The target is orotate phosphoribosyltransferase from Thermus thermophilus.

Target sequence: MDVLELYRRTGALLEGHFLLRSGMHSPFFLQSAALLQHPLYAEAVGEALGKLFKDEKVDFVIAPAIGGVVLSFVVAKALGARALFAEKDGRGGMLIRKGLTVNPGDRFLAVEDVVTTGESVRKAIRAAEARGGVLVGVGAIVDRSGGRAAFGVPFRALLALEVPHYPEEACPLCREGVPLEEV

Starting binder: MEFEAILRETIPAGRLEISRYRSEYVIYNLILKLPDGDVVNFAFIVDPGAYTDDEIIEKFKRKLRRAGLL

Computed backbone of the complex, before any changes:
């Protein structure tokens, strides 16, 4: 699977002037919703990502909401697992809403569309662990961490991608006057 | 290009694509099929002239080493 081509083909690889979570500026942003809005592409991605964890017993897949909800569903479908998501709790963490089941000892895979720092997926992980879930892996469509994201379990992605990034004081897009977008 | 020759000598069969994004950026997209059927995909989008071919080769080698493929 050529994941970068899927992002380009669907318009999910955006060019502009983006403020990254690191404080750096980048001419590129990955808007995975543009890819995942296509059910056939979402299923293909879910099958490919699930295959990376086919040897693990996985009771459920969890992702941070809202961006990861479709992804957790298609990966869980590929693994024969339940699909869960974690929501912001208003206090800087995440929670799993009433009605979504985690049984103590359930083995789980955490997924995200794009991992930069891993902060969002770690919050989802903590929410599942608070309910007695046991993390067995972390999956992503795109790893943008530069190899710096680690979770104490296997972390696997379909694409490891690096794009240009600049400190604000050396950003050519700032010099050109391109409006900065917070994403 | 020496970069392509070096990467084509890696142990997994692979596909390297070099292209441009809207004529401003160079895209290096490496897709390797491993003997067990798994696929490894590394890509870099860079400003033209930001890196020499040797620097790009070293970036790929670091990714391959971290993945246990070198």
């Amino acid at each position: 699977m050529d994941v970068l081509e899927l992002y380009r083909r669907t318009g999910a690889l955006l060019e502009g002037h983006f403020l990254l979570r690191s404080g750096m500026h980048s001419p590129f942003f990955l808007q995975s919703a543009a890819l995942l809005q296509h059910p056939l592409y979402a299923e293909a991605v879910g099958e490919a990502l699930g295959k990376l964890f086919k040897d693990e017993k996985v009771d459920f897949v969890i992702a941070p909401a809202i961006g990861g909800v479709v992804l957790s569903f298609v990966v869980a479908k590929a693994l024969g697992a339940r699909a869960l998501f974690a929501e912001k709790d208003g206090r800087g963490g995440m929670l799993i809403r009433k009605g979504l089941t985690v049984n103590p000892g359930d083995r789980f895979l955490a997924v995200e569309d794009v991992v930069t720092t891993g902060e969002s997926v770690r919050k989802a992980i903590r929410a599942a662990e608070a309910r007695g879930g046991v993390l067995v892996g972390v999956g992503a469509i795109v790893d943008r961490s530069g190899g710096r994201a680690a979770f104490g379990v296997p972390f696997r992605a379909l694409l490891a991608l690096e794009v240009p990034h600049y400190p604000e004081e050396a950003c050519p897009l700032c010099r050109e006057g391109v409006p900065l977008e917070e994403v | 290009m020496e970069f392509e020759a070096i990467l084509r000598e890696t142990i997994p069969a692979g596909r390297l694509e070099i292209s441009r994004y809207r004529s401003e950026y160079v895209i290096y997209n490496l897709i390797l099929k491993l003997p067990d059927g798994d696929v490894v995909n590394f890509a870099f989008i860079v400003d033209p002239g930001a890196y020499t071919d040797d620097e790009i080769i070293e970036k790929f080698k670091r990714k391959l080493r971290r993945a246990g493929l070198l």

Every structure and binding effect described here is computed, and however plausible, none has been measured.

## Positions 41 and 66

What does N41Q/R66N do to the starting binder? N41, on its fourth strand, touches target L159 and pairs backbones with A160, while the helical R66 contacts target G146 and G147.

Predicted affinity is about the same, so the start remains the template. Q41 adds hydrogen bonds to target D2, V3, L4 and L158, but N66 loses its hold. Gain and loss may cancel.

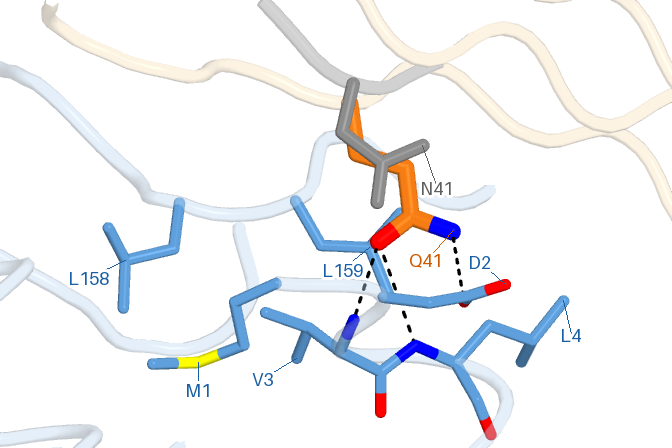
N41Q beside target D2, V3 and L159, with the old side chain gray, the new one orange and the target blue. Dashes in these pictures mark polar contacts in a single prediction; the text goes by what most predictions agree on, which may be fewer bonds.

## Positions 41 and 59

Suppose N41D/K59E adds two acids, replacing the asparagine against target L159 and a helical lysine salt-bridged to target E162?

The predicted effect is positive, and this design becomes the template. D41 keeps the backbone pairing but lies near the like-charged target D2, and E59 has no lasting contact. These contacts do not explain the gain.

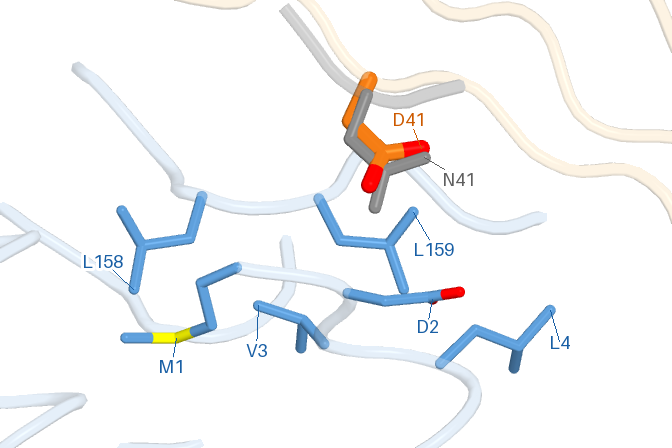
N41D near target D2 and L159.

## Positions 25 and 46

How does Y25R/V46A fare? The binder's loop residue Y25 rests on target P27, F28 and P164, which the strand residue V46 only grazes.

Predicted affinity is far lower. R25 forms a salt bridge with target E15 but leaves P164, while A46 still grazes it. An aromatic ring probably covers this nonpolar patch better than a flexible, charged chain.

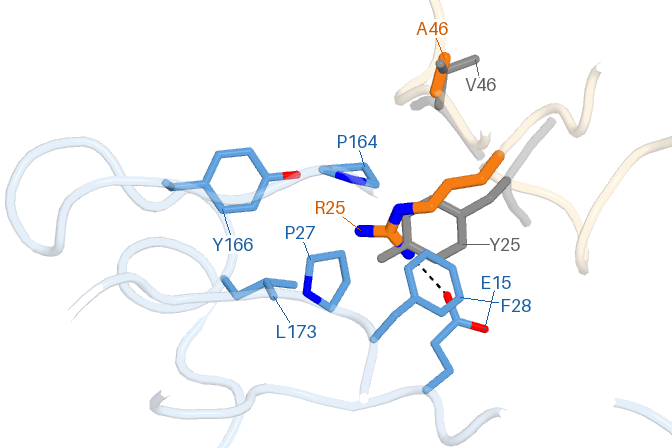
Y25R/V46A among target E15, P27, F28 and P164.

## Positions 43 and 63

What about A43T/K63E? Binder A43 pairs its backbone with target A160 and E162, and K63 reaches from the helix to form a salt bridge with E162.

This design is far inferior by the score, and the binder shifts. T43 keeps the pairing and touches target L161, while E63 loses the bridge. Crowding by threonine or the reversed charge could be responsible.

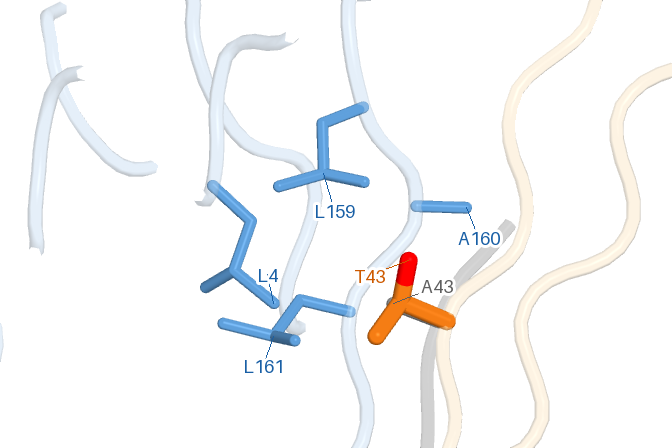
A43T beside target A160 and L161.

## Positions 45 and 47

Can the binder take I45V/D47I? Its strand residue I45 nestles against target F28, L161, V163 and P164, and D47, in the next loop, hydrogen-bonds to target Y166.

The pair is predicted to weaken binding greatly, and no reliable placement emerges. Valine offers less nonpolar bulk and isoleucine cannot make that hydrogen bond, so either loss might matter.

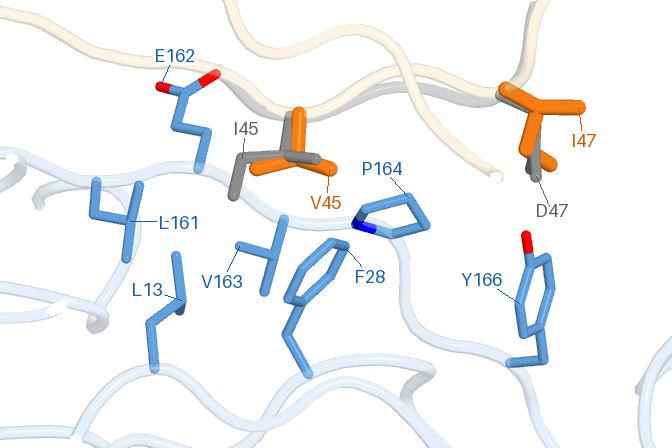
I45V/D47I with target F28, L161, V163 and Y166.

## Positions 27 and 44

Does I27L/F44M matter, given that binder I27, on the third strand, leans on target R8 and F44, on the fourth, covers target E162?

The predicted effect is negative. L27 contacts target L4 instead, and M44 hardly reaches E162. Both remain nonpolar, which suggests that shape counts.

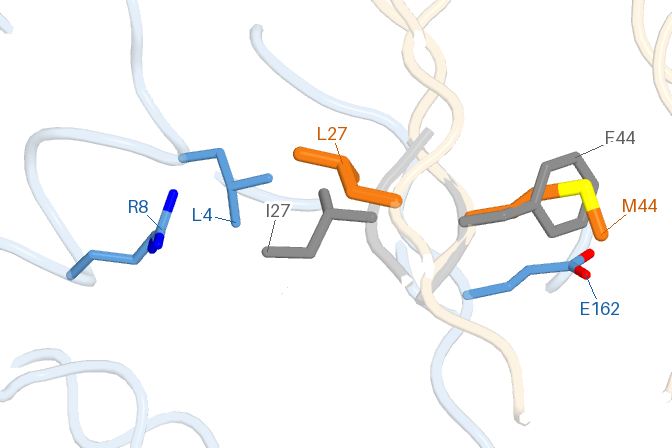
I27L/F44M near target L4, R8 and E162.

## Positions 38 and 41

What happens when D38W/D41F puts rings on the binder's fourth strand, where D38 brushes target K51 and D41 lies by target D2 and L159?

Predicted affinity falls steeply. W38 meets target L52 and R156, and F41 meets target M1, D2 and L159. The added contact may come at the cost of shielding charged groups from water.

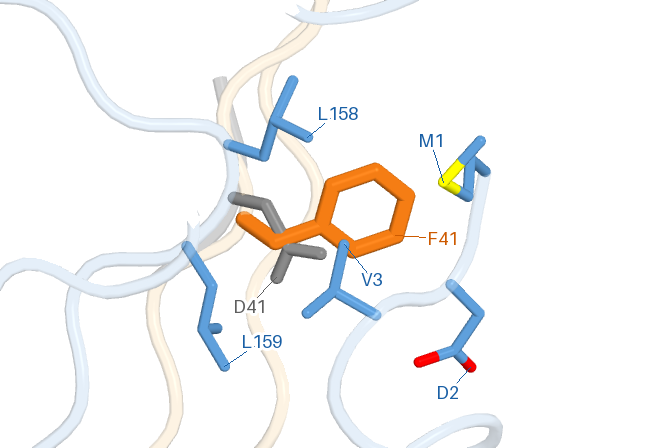
D41F beside target M1, D2 and L159.

## Positions 3 and 25

And F3Y/Y25R, in two binder loops? F3 skims target R8, while Y25 covers target P27, F28 and P164.

The mutations are predicted to impair binding severely. Y3 makes no stable contact, and R25 bonds to target E15 and Y166 but again abandons P164. With two different partners giving the same result, Y25R is the likely cause.

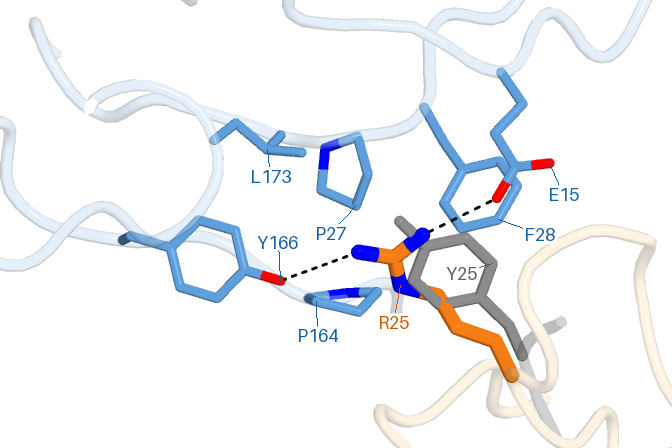
Y25R among target E15, F28, P164 and Y166.

## Positions 5 and 41

Where does A5P/D41Q lead? Binder A5, on the first strand, has no regular target contact, and D41 faces the negative charge of target D2.

The design is superior by the score and becomes the template. P5 stays out of contact, while Q41 hydrogen-bonds to target D2 and the V3 backbone. Trading repulsion for hydrogen bonds plausibly helps, though proline may contribute.

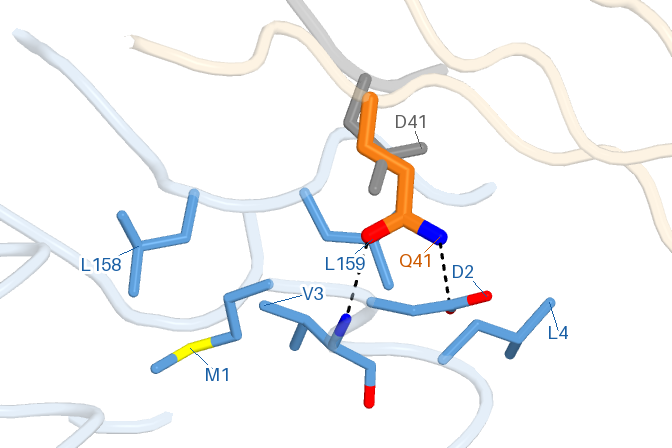
D41Q near target D2, V3 and L159.

## Positions 21 and 59

What of Y21H/E59K, which restores the helix's original lysine? In the template, Y21 on the second strand just brushes target R8, and E59 holds nothing on the target.

This is predicted to strengthen binding, and both mutations enter the template. H21 also just brushes R8, and K59 finds no steady partner. Binder I27 now rests on R8, but the contacts offer little further explanation.

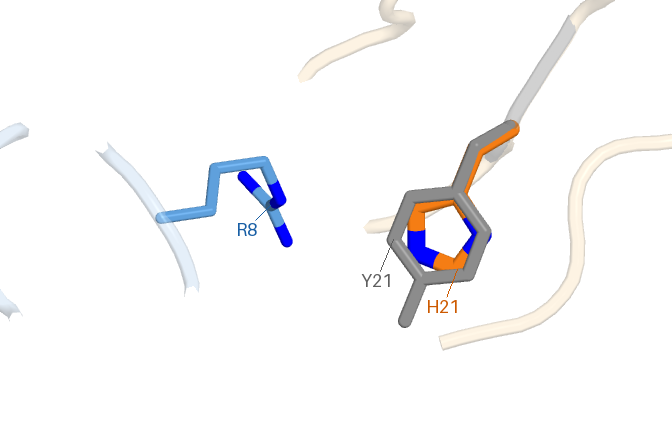
Y21H beside target R8.

## Positions 27 and 42

How does I27P/F42K play out, when binder I27 lies against target R8 and F42, on the fourth strand, against target A160?

Predicted affinity is lower. P27 loses R8, and K42 only skims target L159 and A160. Besides the lost packing, proline may disturb the third strand, since it lacks a backbone NH.

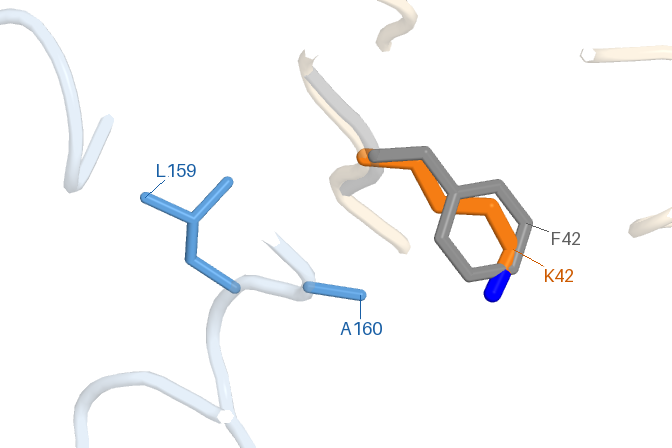
F42K near target L159 and A160.

## Positions 42 and 44

What if F42W/F44L resizes the binder's rings over target A160 and E162?

The predicted effect is neutral, and the template stays. W42 and L44 keep those contacts, although binder K63 loses its salt bridge to E162. Both sites seem to allow some variation in size.

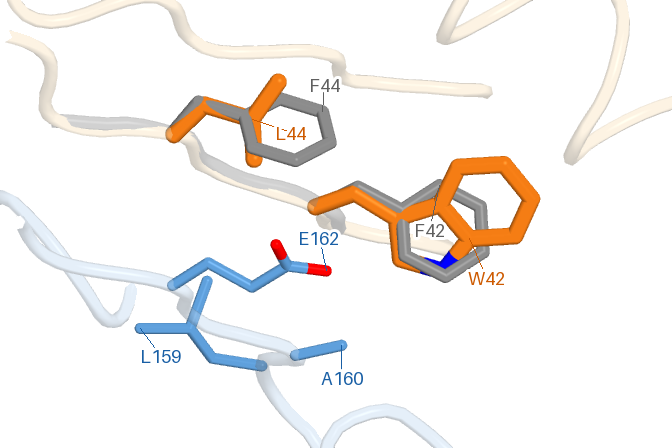
F42W/F44L against target A160 and E162.

## Positions 46 and 63

What follows from V46P/K63E, with binder V46 at the fringe of target P164 and K63 bridged to target E162?

Predicted affinity hardly moves, so neither mutation is kept. P46 still grazes P164, and E63 sits near E162, but binder K59 takes over the bridge and may compensate. This casts suspicion on A43T in the earlier pairing, although that template lacked K59.

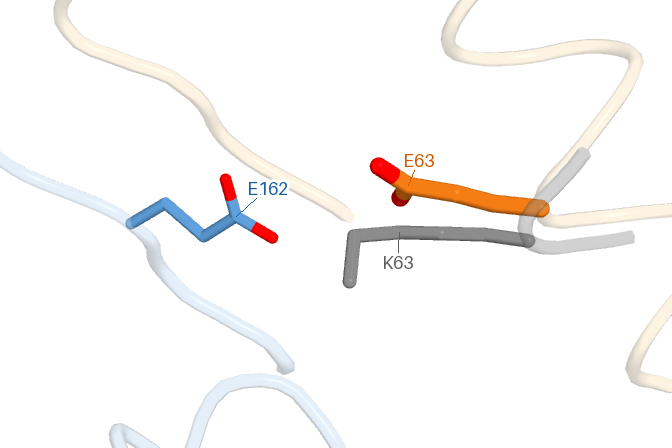
K63E beside target E162.

## Leucines at 42 and 44

Would F42L/F44L, removing both binder rings from target A160 and E162, make a difference?

The design is level with the template by the score and is not adopted. L42 touches A160 only lightly, and L44 still covers E162. Neither position appears to require an aromatic.

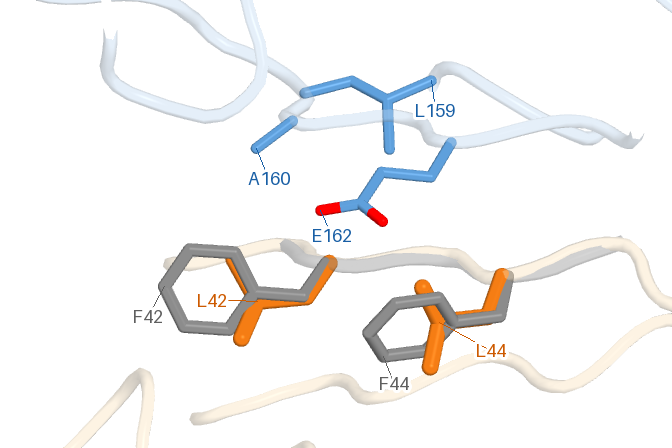
F42L/F44L near target L159, A160 and E162.

## Positions 38 and 44

How about D38H/F44H, where binder D38 barely reaches target K51 and F44 lies over target E162?

Binding is predicted to be much the same, and the template stands. H38 skims target K51 and L52, while H44 still rests on E162. A more polar ring seems acceptable beside this acid.

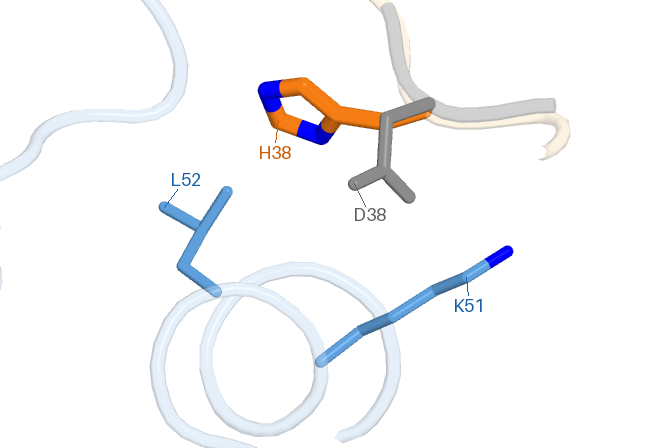
D38H near target K51 and L52.

## Positions 25 and 41

What comes of Y25R/Q41E? Binder Y25 now spans target E15, P27, F28 and P164, and Q41 hydrogen-bonds to target D2 and V3.

The predicted effect is negative. R25 bonds to target Y166 but loses E15 and P164. E41 bonds to the backbone of target V3 and L4, yet brings a negative charge beside D2. Either mutation could be costly.

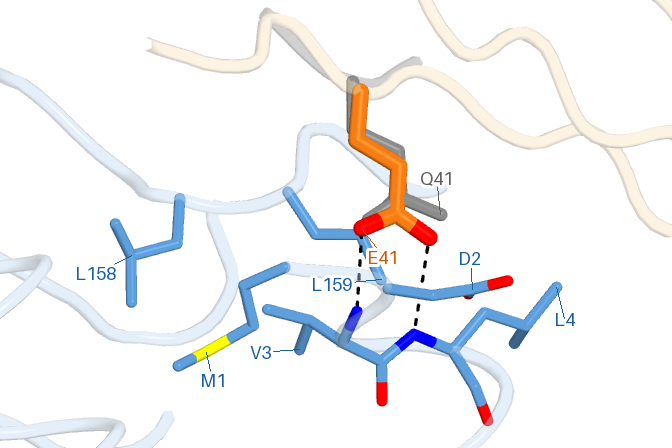
Q41E near target D2, V3 and L4.

## Positions 41 and 44

Does Q41K/F44D suit the target's acids, given that binder Q41 bonds to D2 and F44 covers E162?

It is predicted to impair binding. K41 bonds to the backbone of target M1 and forms no salt bridge with D2, while D44 faces E162 with the same charge. Lost hydrogen bonds and repulsion are both plausible causes.

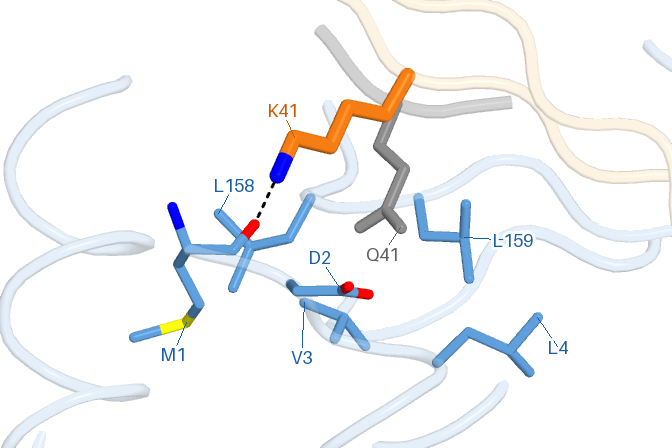
Q41K near target M1 and D2.

## Glutamate at 41, tyrosine at 44

And if Q41E/F44Y alters those same binder contacts with target D2 and E162?

Predicted affinity is lower than the template's. Y44 preserves the packing on E162, whereas E41 swaps the hydrogen bond to D2 for a like-charge encounter. Glutamate is the likelier cause, though it is never tested alone.

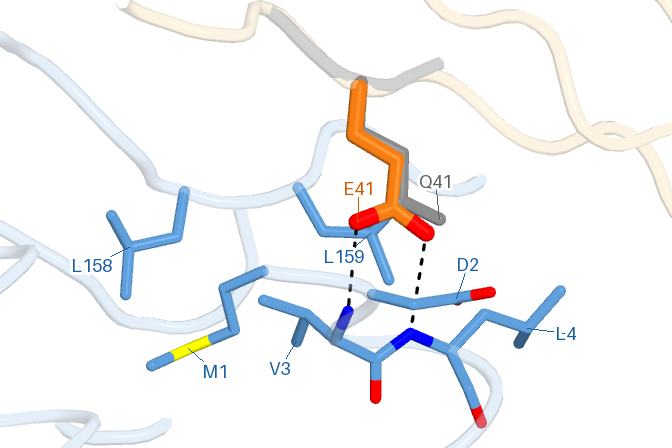
Q41E beside target D2, V3 and L159.

## What the target asks of a binder

The best design is the template reached with Y21H/E59K, which differs from the start by A5P/Y21H/N41Q. Its predicted affinity is far higher than the start's, and its interface is modelled with confidence.

Final binder: MEFEPILRETIPAGRLEISRHRSEYVIYNLILKLPDGDVVQFAFIVDPGAYTDDEIIEKFKRKLRRAGLL

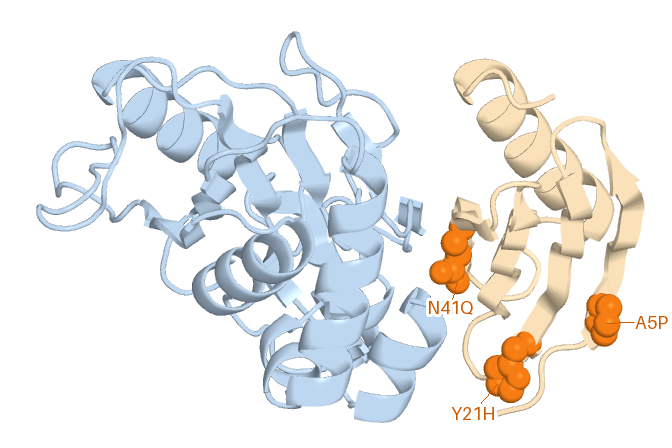
The final complex, with the target pale blue, the binder pale orange and the side chains that differ from the start as orange spheres.

The predictions favor a binder strand whose backbone, at positions 41, 43 and 45, pairs with target A160 and E162. Along it they favor a neutral glutamine at 41 to bond with target D2 and V3, a small alanine at 43, and isoleucine at 45 against target F28, L161, V163 and P164. Around it, they favor binder Y25 over target P27, F28 and P164, I27 against target R8, and D47 bonded to target Y166.

Binder positions 42 and 44 are more forgiving, accepting leucine or certain other rings, and a helix lysine at 59 or 63 can pair with target E162. Because mutations always come in pairs, individual blame remains an inference. Still, the predictions argue against arginine at 25, replacing I27, changing I45 and D47 together, putting charge at 42 or 44, adding bulky rings at both 38 and 41, and trading Q41 for a charged residue.